# Side-chain replacements in a minibinder for an alpha/beta hydrolase

Target, an alpha/beta hydrolase from Gammaproteobacteria: MRLLFLAGIGNSGAGHWQREWFLESDNASWVEHTDWDNPVMEEWLADLEAALDNIDGPVTVIAHSMGCLLFTEWLRRCEHRKVAAALLVAFPDVFSPVFPPQAHNFSNLKTKQACCPAIVITSDNDPYGSAEHAAKQAEALQATIYNIGPVGHINANSGLGNWPEGKAYLTTLIDSVS

Starting binder, 75 residues: APLTPAERRAHIAHILLLMQGQDENFAIQMRRLERKVAASGGEMSEADEDELDFIVEDYAEQMEYLEEMLEERLQ

In silico complex, binder last:
Amino acid sequence: MRLLFLAGIGNSGAGHWQREWFLESDNASWVEHTDWDNPVMEEWLADLEAALDNIDGPVTVIAHSMGCLLFTEWLRRCEHRKVAAALLVAFPDVFSPVFPPQAHNFSNLKTKQACCPAIVITSDNDPYGSAEHAAKQAEALQATIYNIGPVGHINANSGLGNWPEGKAYLTTLIDSVS
Amino acid sequence: APLTPAERRAHIAHILLLMQGQDENFAIQMRRLERKVAASGGEMSEADEDELDFIVEDYAEQMEYLEEMLEERLQ
Repeated sequence: MRLLFLAGIGNSGAGHWQREWFLESDNASWVEHTDWDNPVMEEWLADLEAALDNIDGPVTVIAHSMGCLLFTEWLRRCEHRKVAAALLVAFPDVFSPVFPPQAHNFSNLKTKQACCPAIVITSDNDPYGSAEHAAKQAEALQATIYNIGPVGHINANSGLGNWPEGKAYLTTLIDSVS
Repeated sequence: APLTPAERRAHIAHILLLMQGQDENFAIQMRRLERKVAASGGEMSEADEDELDFIVEDYAEQMEYLEEMLEERLQ
């Protein structure tokens, strides 16, 4: 199973669990964007489609933050192909007081049922999106949801390192589709 | 909990910014469709017409929802 990483605004650099998982994997791809700091949803969507075109087999999507919104927009607008499972971590709420204003074109307010088995991971105290918001997204996706406690935005500052508990969720998800 | 006047103003400004995002996305989608049609000789296929319908209908639905949220904040 190939892993396909969808990072959020600013990319996921050293110390972020997504980067640690990518570096540890022998079979992973990263969706690259031209401008990580000033996202354009239509360009990010085209980047995801181009990455999928270059992959021959099924993928498990591993999304964080804005990458979750990219995935939900892909679900709404694109022909569903190659994505066998999705792990969606730290779902942002576009109405959060701290939602980055430069990301205003990630403005889709509707979430379609997932084309695949999906897991949503939330925390108790994510300033970008509440656990209640994540639960509403999981319900719309028909995804299983887990709350991992008060770990903020589930990023490099959350102190997760390579996040062994997150890998257990990923393993469970991949096993469910194998 | 009720919003403070400052929080209410910030929410209104944010909704207007999301409306701007919808306009930008609509414009990009329309330009891409126009270029695709021009590249194919200027005639819209059935798939091109279905894409146009989606772009217009989705924009209208998203803007209607944002307009309702804006109206709630203005009252």

The site on the target spanned loops and helices. The loops offered nonpolar side chains (Val94, Phe95, Phe99, Pro101, Leu109) alongside polar ones (His104, Asn105, Ser107, Lys110). The helices contributed Met41 and Leu45, the acidic Glu42, Glu49 and Glu73, and the basic Arg76 and Arg77. The binder met this surface with two helices.

All structures were computed, and every change in binding reported here is a model's prediction rather than a measurement. Each variant was built on and compared with the best design so far, called the reference, which at first was the starting binder.

## Glutamate in place of Gln29

Glutamate in place of Gln29, on the binder's first helix, gave a large predicted loss. The glutamine had lain against the target's Glu42 and Arg77, hydrogen bonding to the arginine. Glutamate formed a salt bridge with Arg77 but also brought a negative charge close to Glu42. That repulsion, and the cost of stripping water from a carboxylate, probably outweighed the new pairing.

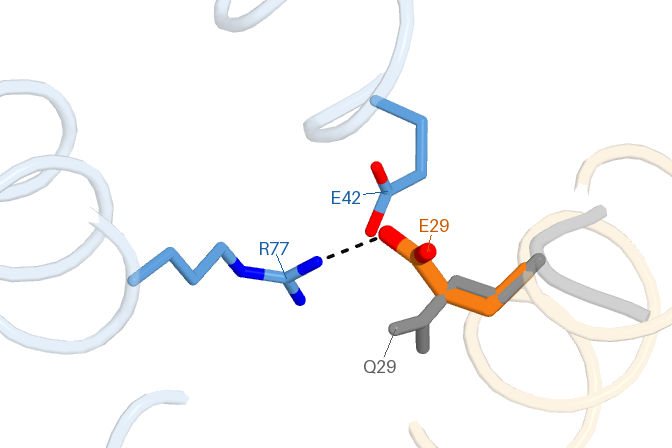
Glutamate in place of binder Gln29 near target Glu42 and Arg77, with the old side chain gray, the new one orange and target residues blue. Throughout, dashed lines are the polar contacts of just the one model drawn; the text goes by what most predictions agree on, which may be fewer bonds.

## Glutamate in place of Asp58, proline in place of Gln62

With glutamate in place of Asp58 and proline in place of Gln62, both on the second helix, the modelled interaction became much weaker. Glu58 kept the aspartate's salt bridge to the target's Arg76 and added one to Arg77, but approached the like-charged Glu73. Pro62 gave up the glutamine's hydrogen bonds to the target's Asn108 and Leu109 backbone, and only grazed Leu109. Proline tends to disrupt helices, which made it a plausible cause, though the two effects were not separated.

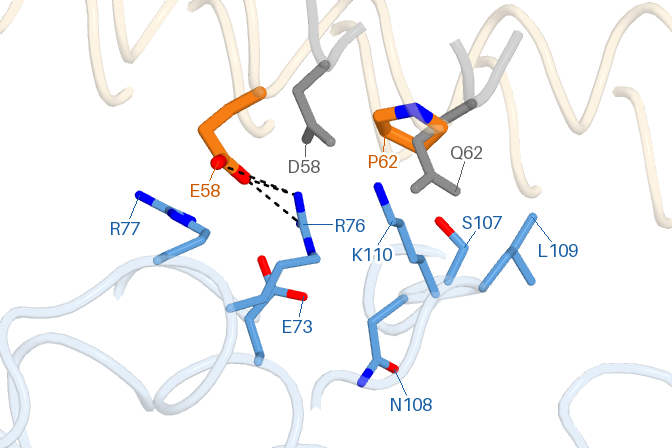
Glutamate and proline in place of binder Asp58 and Gln62, with target Glu73, Arg76, Arg77 and Ser107 through Lys110.

## Asparagine in place of Gln62

Asparagine in place of Gln62 was predicted to bind better. The shorter amide lost the same hydrogen bonds and instead rested against the target's Leu109, while binder Asp58 now lay near the target's Glu73. Those bonds were apparently dispensable, and a compact side chain may have fitted better here, although the contacts did not fully explain the gain. This variant became the reference.

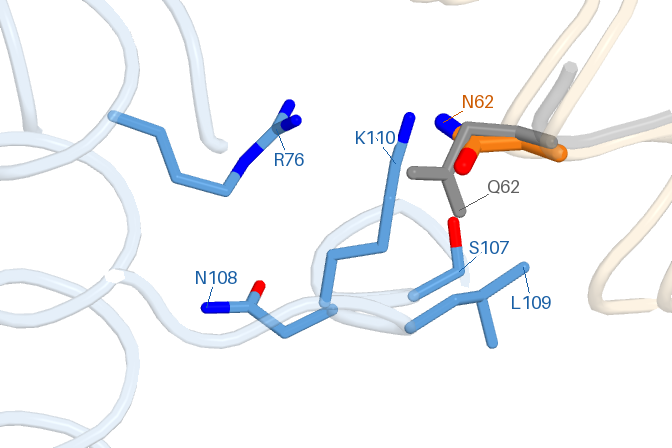
Asparagine in place of binder Gln62, with target Arg76 and Ser107 through Lys110.

## Asparagine in place of Gly21, glutamine in place of Arg32

Putting asparagine in place of Gly21 and glutamine in place of Arg32 produced a large predicted loss. The model could no longer place the binder reliably, so the new contacts were unknown. Gly21 had sat at the edge of contact with the target's His104 and Asn105, where a side chain might lack room. Arg32, further along the first helix, had been near the target's like-charged Arg77. Either replacement could have been responsible.

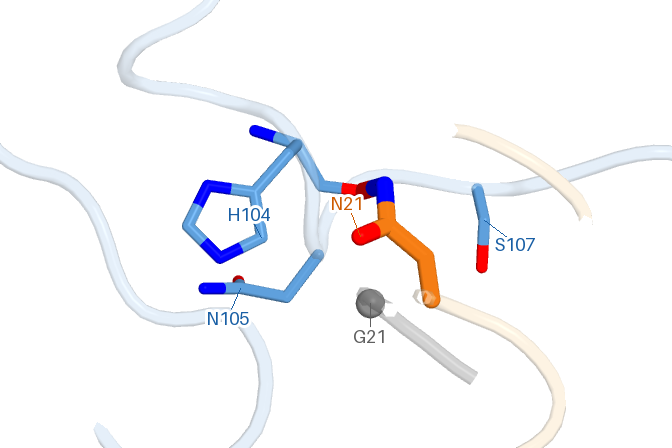
Asparagine in place of binder Gly21, with target His104, Asn105 and Ser107.

## Tyrosine in place of Ile28

Tyrosine in place of Ile28 left predicted binding essentially unchanged. The isoleucine, on the first helix, had touched the target's Glu42, and the larger ring reached Glu43 as well. Binder Gln29 switched its hydrogen bond from the target's Arg77 to Glu42. The extra coverage of this acidic surface seemed to offer no net benefit, and Ile28 stayed.

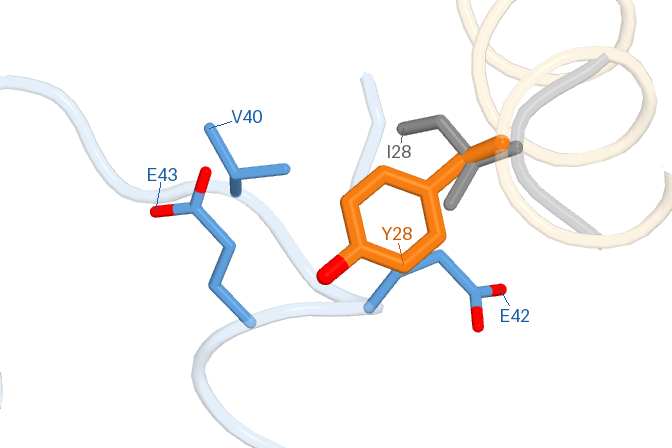
Tyrosine in place of binder Ile28, with target Val40, Glu42 and Glu43.

## Valine in place of Gln29

The modelled interaction weakened with valine in place of Gln29. Valine still touched the target's Glu42 but lost all of the glutamine's contact with Arg77. It was probably too short to span the two, and its branching near the backbone is also less suited to a helix.

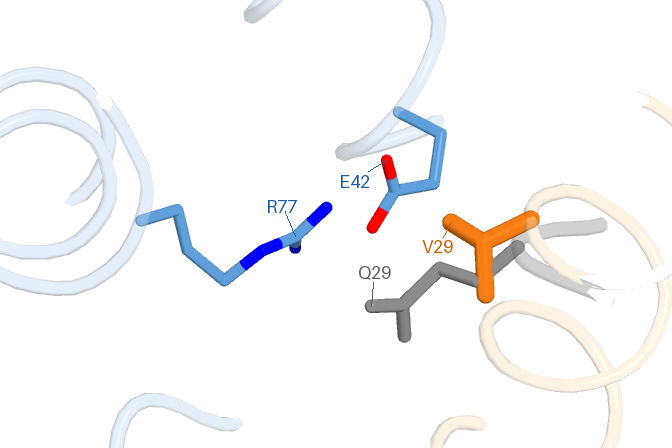
Valine in place of binder Gln29, with target Glu42 and Arg77.

## Glutamine in place of Leu17

Glutamine in place of Leu17 was predicted to bind worse. From the first helix, the leucine had nestled against the rings of the target's Pro101 and His104, which glutamine only brushed. A nonpolar side chain seemed the better cover for these ring surfaces.

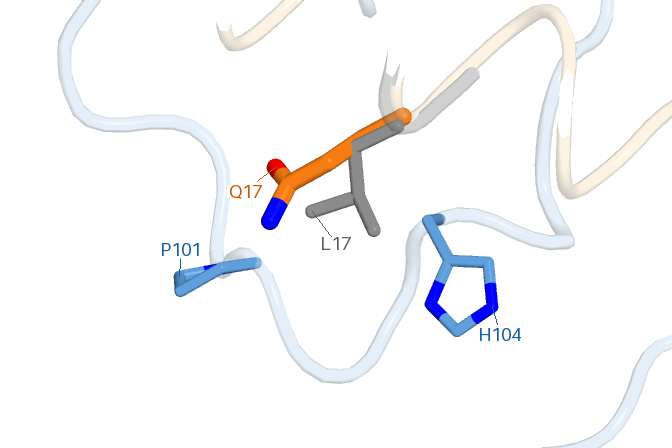
Glutamine in place of binder Leu17, with target Pro101 and His104.

## Arginine in place of Gln20

Arginine in place of Gln20 made no appreciable difference to the modelled interaction. Both side chains made only glancing contact with the target's His104. Binder Glu24 and Asn25 settled against the target's His104 and Asn105, respectively, but the added charge found no partner at this seemingly peripheral position. Gln20 was retained.

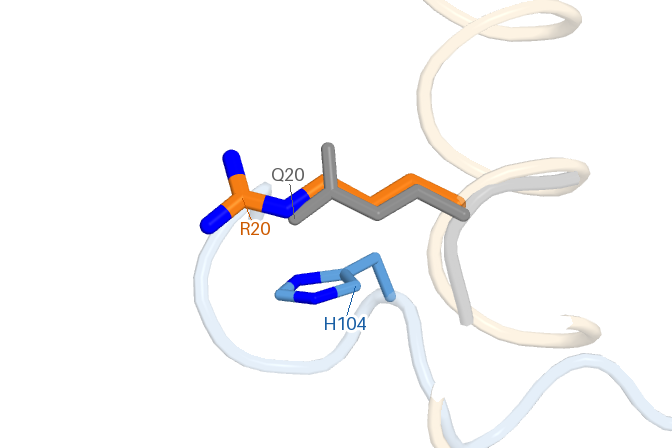
Arginine in place of binder Gln20, with target His104.

## Leucine in place of Gln22

A predicted loss followed from leucine in place of Gln22. This first-helix glutamine had hydrogen bonded to both the side chain and the backbone of the target's Ser107. Leucine lay against the serine but could make neither bond, suggesting that polar pairing mattered more here than nonpolar contact.

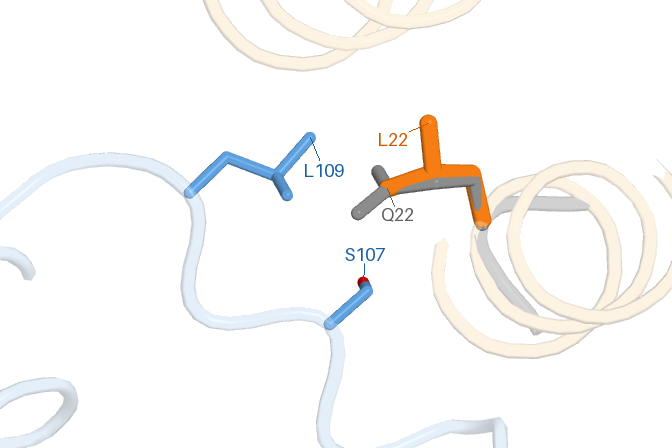
Leucine in place of binder Gln22, with target Ser107 and Leu109.

## Valine in place of Asn25 and Ile28

With valine in place of both Asn25 and Ile28, the binder was predicted to bind worse. Val25 touched the target's Asn105 without the asparagine's hydrogen bond to its backbone. Val28 kept contact with the target's Glu42, while binder Gln29 lost its bond to the target's Arg77. The missing backbone bond was a likely contributor, but two valines close together may also have destabilized the helix.

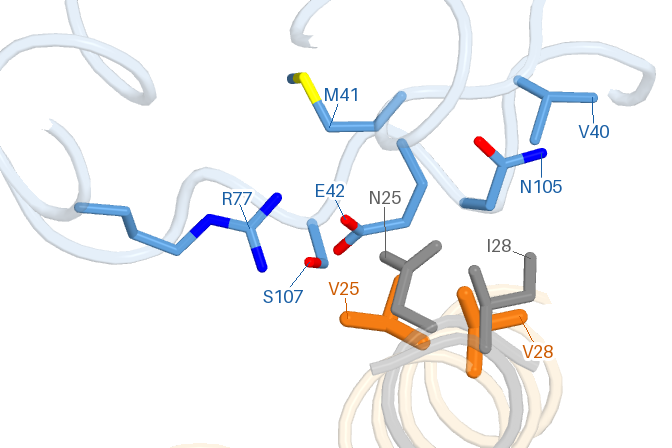
Valines in place of binder Asn25 and Ile28, with target Val40, Met41, Glu42, Arg77, Asn105 and Ser107.

## Leucine in place of Ile28 and Arg73

Leucine in place of both Ile28 and Arg73 brought a predicted gain. Leu28 met the target's Glu42 much as isoleucine had, and binder position 73, on the second helix, had no persistent target contact with either side chain. Binder Asn25 drew against the target's Asn105, while Gln29 lost its hydrogen bond to the target's Arg77 and Tyr65 its contact with the target's Leu109. These shifts did not explain the gain, and neither replacement could be credited alone. Both were carried into the new reference.

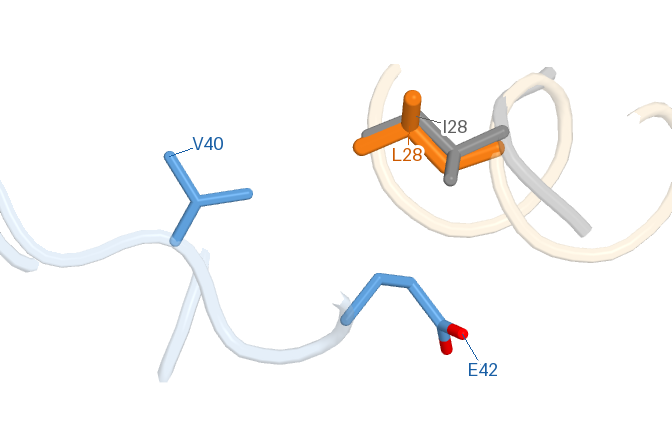
Leucine in place of binder Ile28, with target Val40 and Glu42.

## Phenylalanine in place of Gln29

The modelled interaction grew stronger with phenylalanine in place of Gln29. The ring kept the glutamine's contacts with the target's Glu42 and Arg77 and extended to Met41 and Leu45. Binder Asp58 gained a salt bridge to the target's Arg77, and binder Arg32 moved away from that arginine while trading its Glu42 salt bridge for simple contact. A large, uncharged side chain appeared to suit this spot, reaching nonpolar surface that glutamate and valine had missed. Phe29 joined the reference.

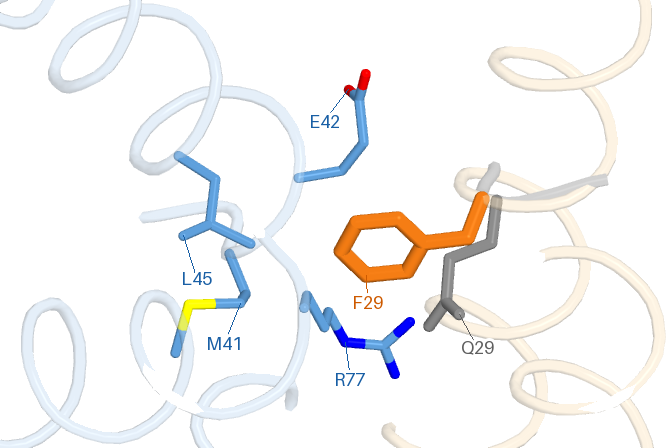
Phenylalanine in place of binder Gln29, with target Met41, Glu42, Leu45 and Arg77.

## Methionine in place of Ile55, isoleucine in place of Leu66

Methionine in place of Ile55, together with isoleucine in place of Leu66, led to a large predicted loss. On the second helix, Met55 pressed against the target's Arg77, which Ile55 had only skimmed. Ile66 retained the leucine's contact with the target's Leu109 but not with Phe95. Binder Phe29 also came away from the target's Glu42, Leu45 and Arg77, although binder Arg32 regained its salt bridge. Methionine may have crowded the ring, and isoleucine may have fitted Phe95 poorly, but neither was tested alone.

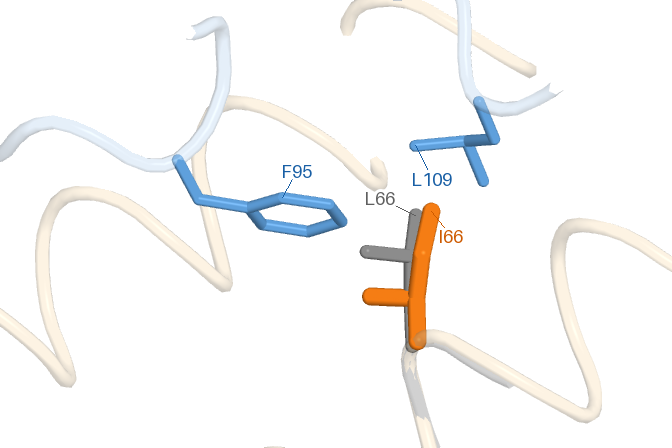
Isoleucine in place of binder Leu66, with target Phe95 and Leu109.

## Tyrosine in place of Asp58

Tyrosine in place of Asp58 was predicted to bind far worse. In the reference, the aspartate formed salt bridges with the target's Arg76, Arg77 and Lys110, despite the nearby Glu73. Tyrosine hydrogen bonded to Glu73 and lay along both arginines, and binder Glu61 picked up a salt bridge to Arg76. These contacts apparently could not replace a negative charge within the basic cluster.

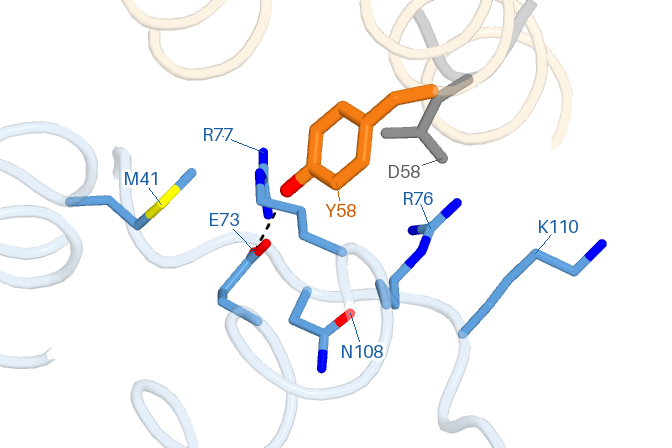
Tyrosine in place of binder Asp58, with target Met41, Glu73, Arg76, Arg77, Asn108 and Lys110.

## Leucine in place of His14, tyrosine in place of Leu28

Combining leucine in place of His14 with tyrosine in place of Leu28 weakened the modelled interaction. The histidine, on the first helix, had hydrogen bonded to the backbone of the target's Val94 and touched Phe95 and Phe99. Leucine kept only the Phe95 contact. Tyr28 still met the target's Glu42, but binder Phe29 and Arg32 lost touch with it. Tyrosine's earlier neutrality pointed toward position 14 as the cause, though that comparison had been made before Leu28 and Phe29 were present.

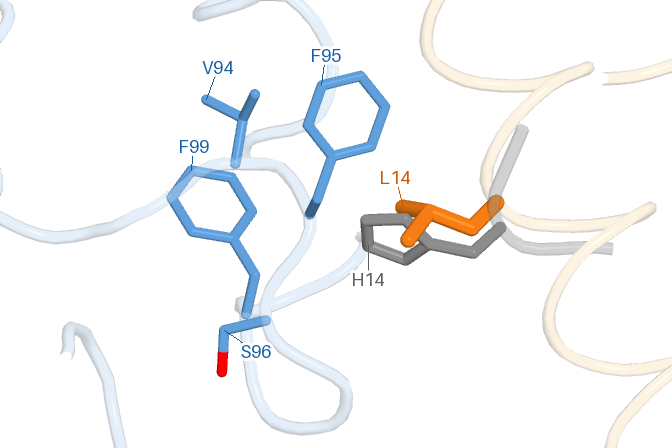
Leucine in place of binder His14, with target Val94, Phe95, Ser96 and Phe99.

## The resulting design

The best design overall carried Leu28, Phe29, Asn62 and Leu73. It had a confidently modelled interface and was predicted to bind far better than the starting binder.

Final sequence: APLTPAERRAHIAHILLLMQGQDENFALFMRRLERKVAASGGEMSEADEDELDFIVEDYAENMEYLEEMLEELLQ

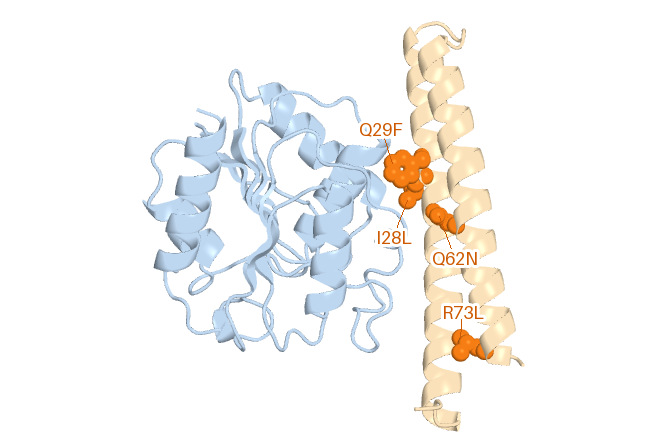
The final complex, with the target pale blue, the binder pale orange and side chains that differ from the start as orange spheres.

## What the predictions favored at this site

Along the target's loops, the predictions favored nonpolar cover combined with specific hydrogen bonds. Binder Leu17 suited the target's Pro101 and His104, and binder Gln22 suited Ser107. His14 and Asn25 bonded to the target's backbone, and Leu66 helped cover the target's Phe95 and Leu109, though these three were changed only in pairs. At binder position 62, asparagine was preferred to glutamine.

Against the target's helices, the predictions favored a large, uncharged aromatic at binder position 29, reaching Met41 and Leu45, and aspartate at 58, facing Arg76, Arg77 and Lys110. Binder positions 20 and 28 tolerated some variation.

The replacements to avoid, by these predictions, were an acidic or short side chain at 29, a neutral aromatic at 58, a polar amide at 17 and a nonpolar side chain at 22. Proline at 62, a side chain at 21 and methionine at 55 also warranted caution, since each appeared in a paired replacement with a large predicted loss.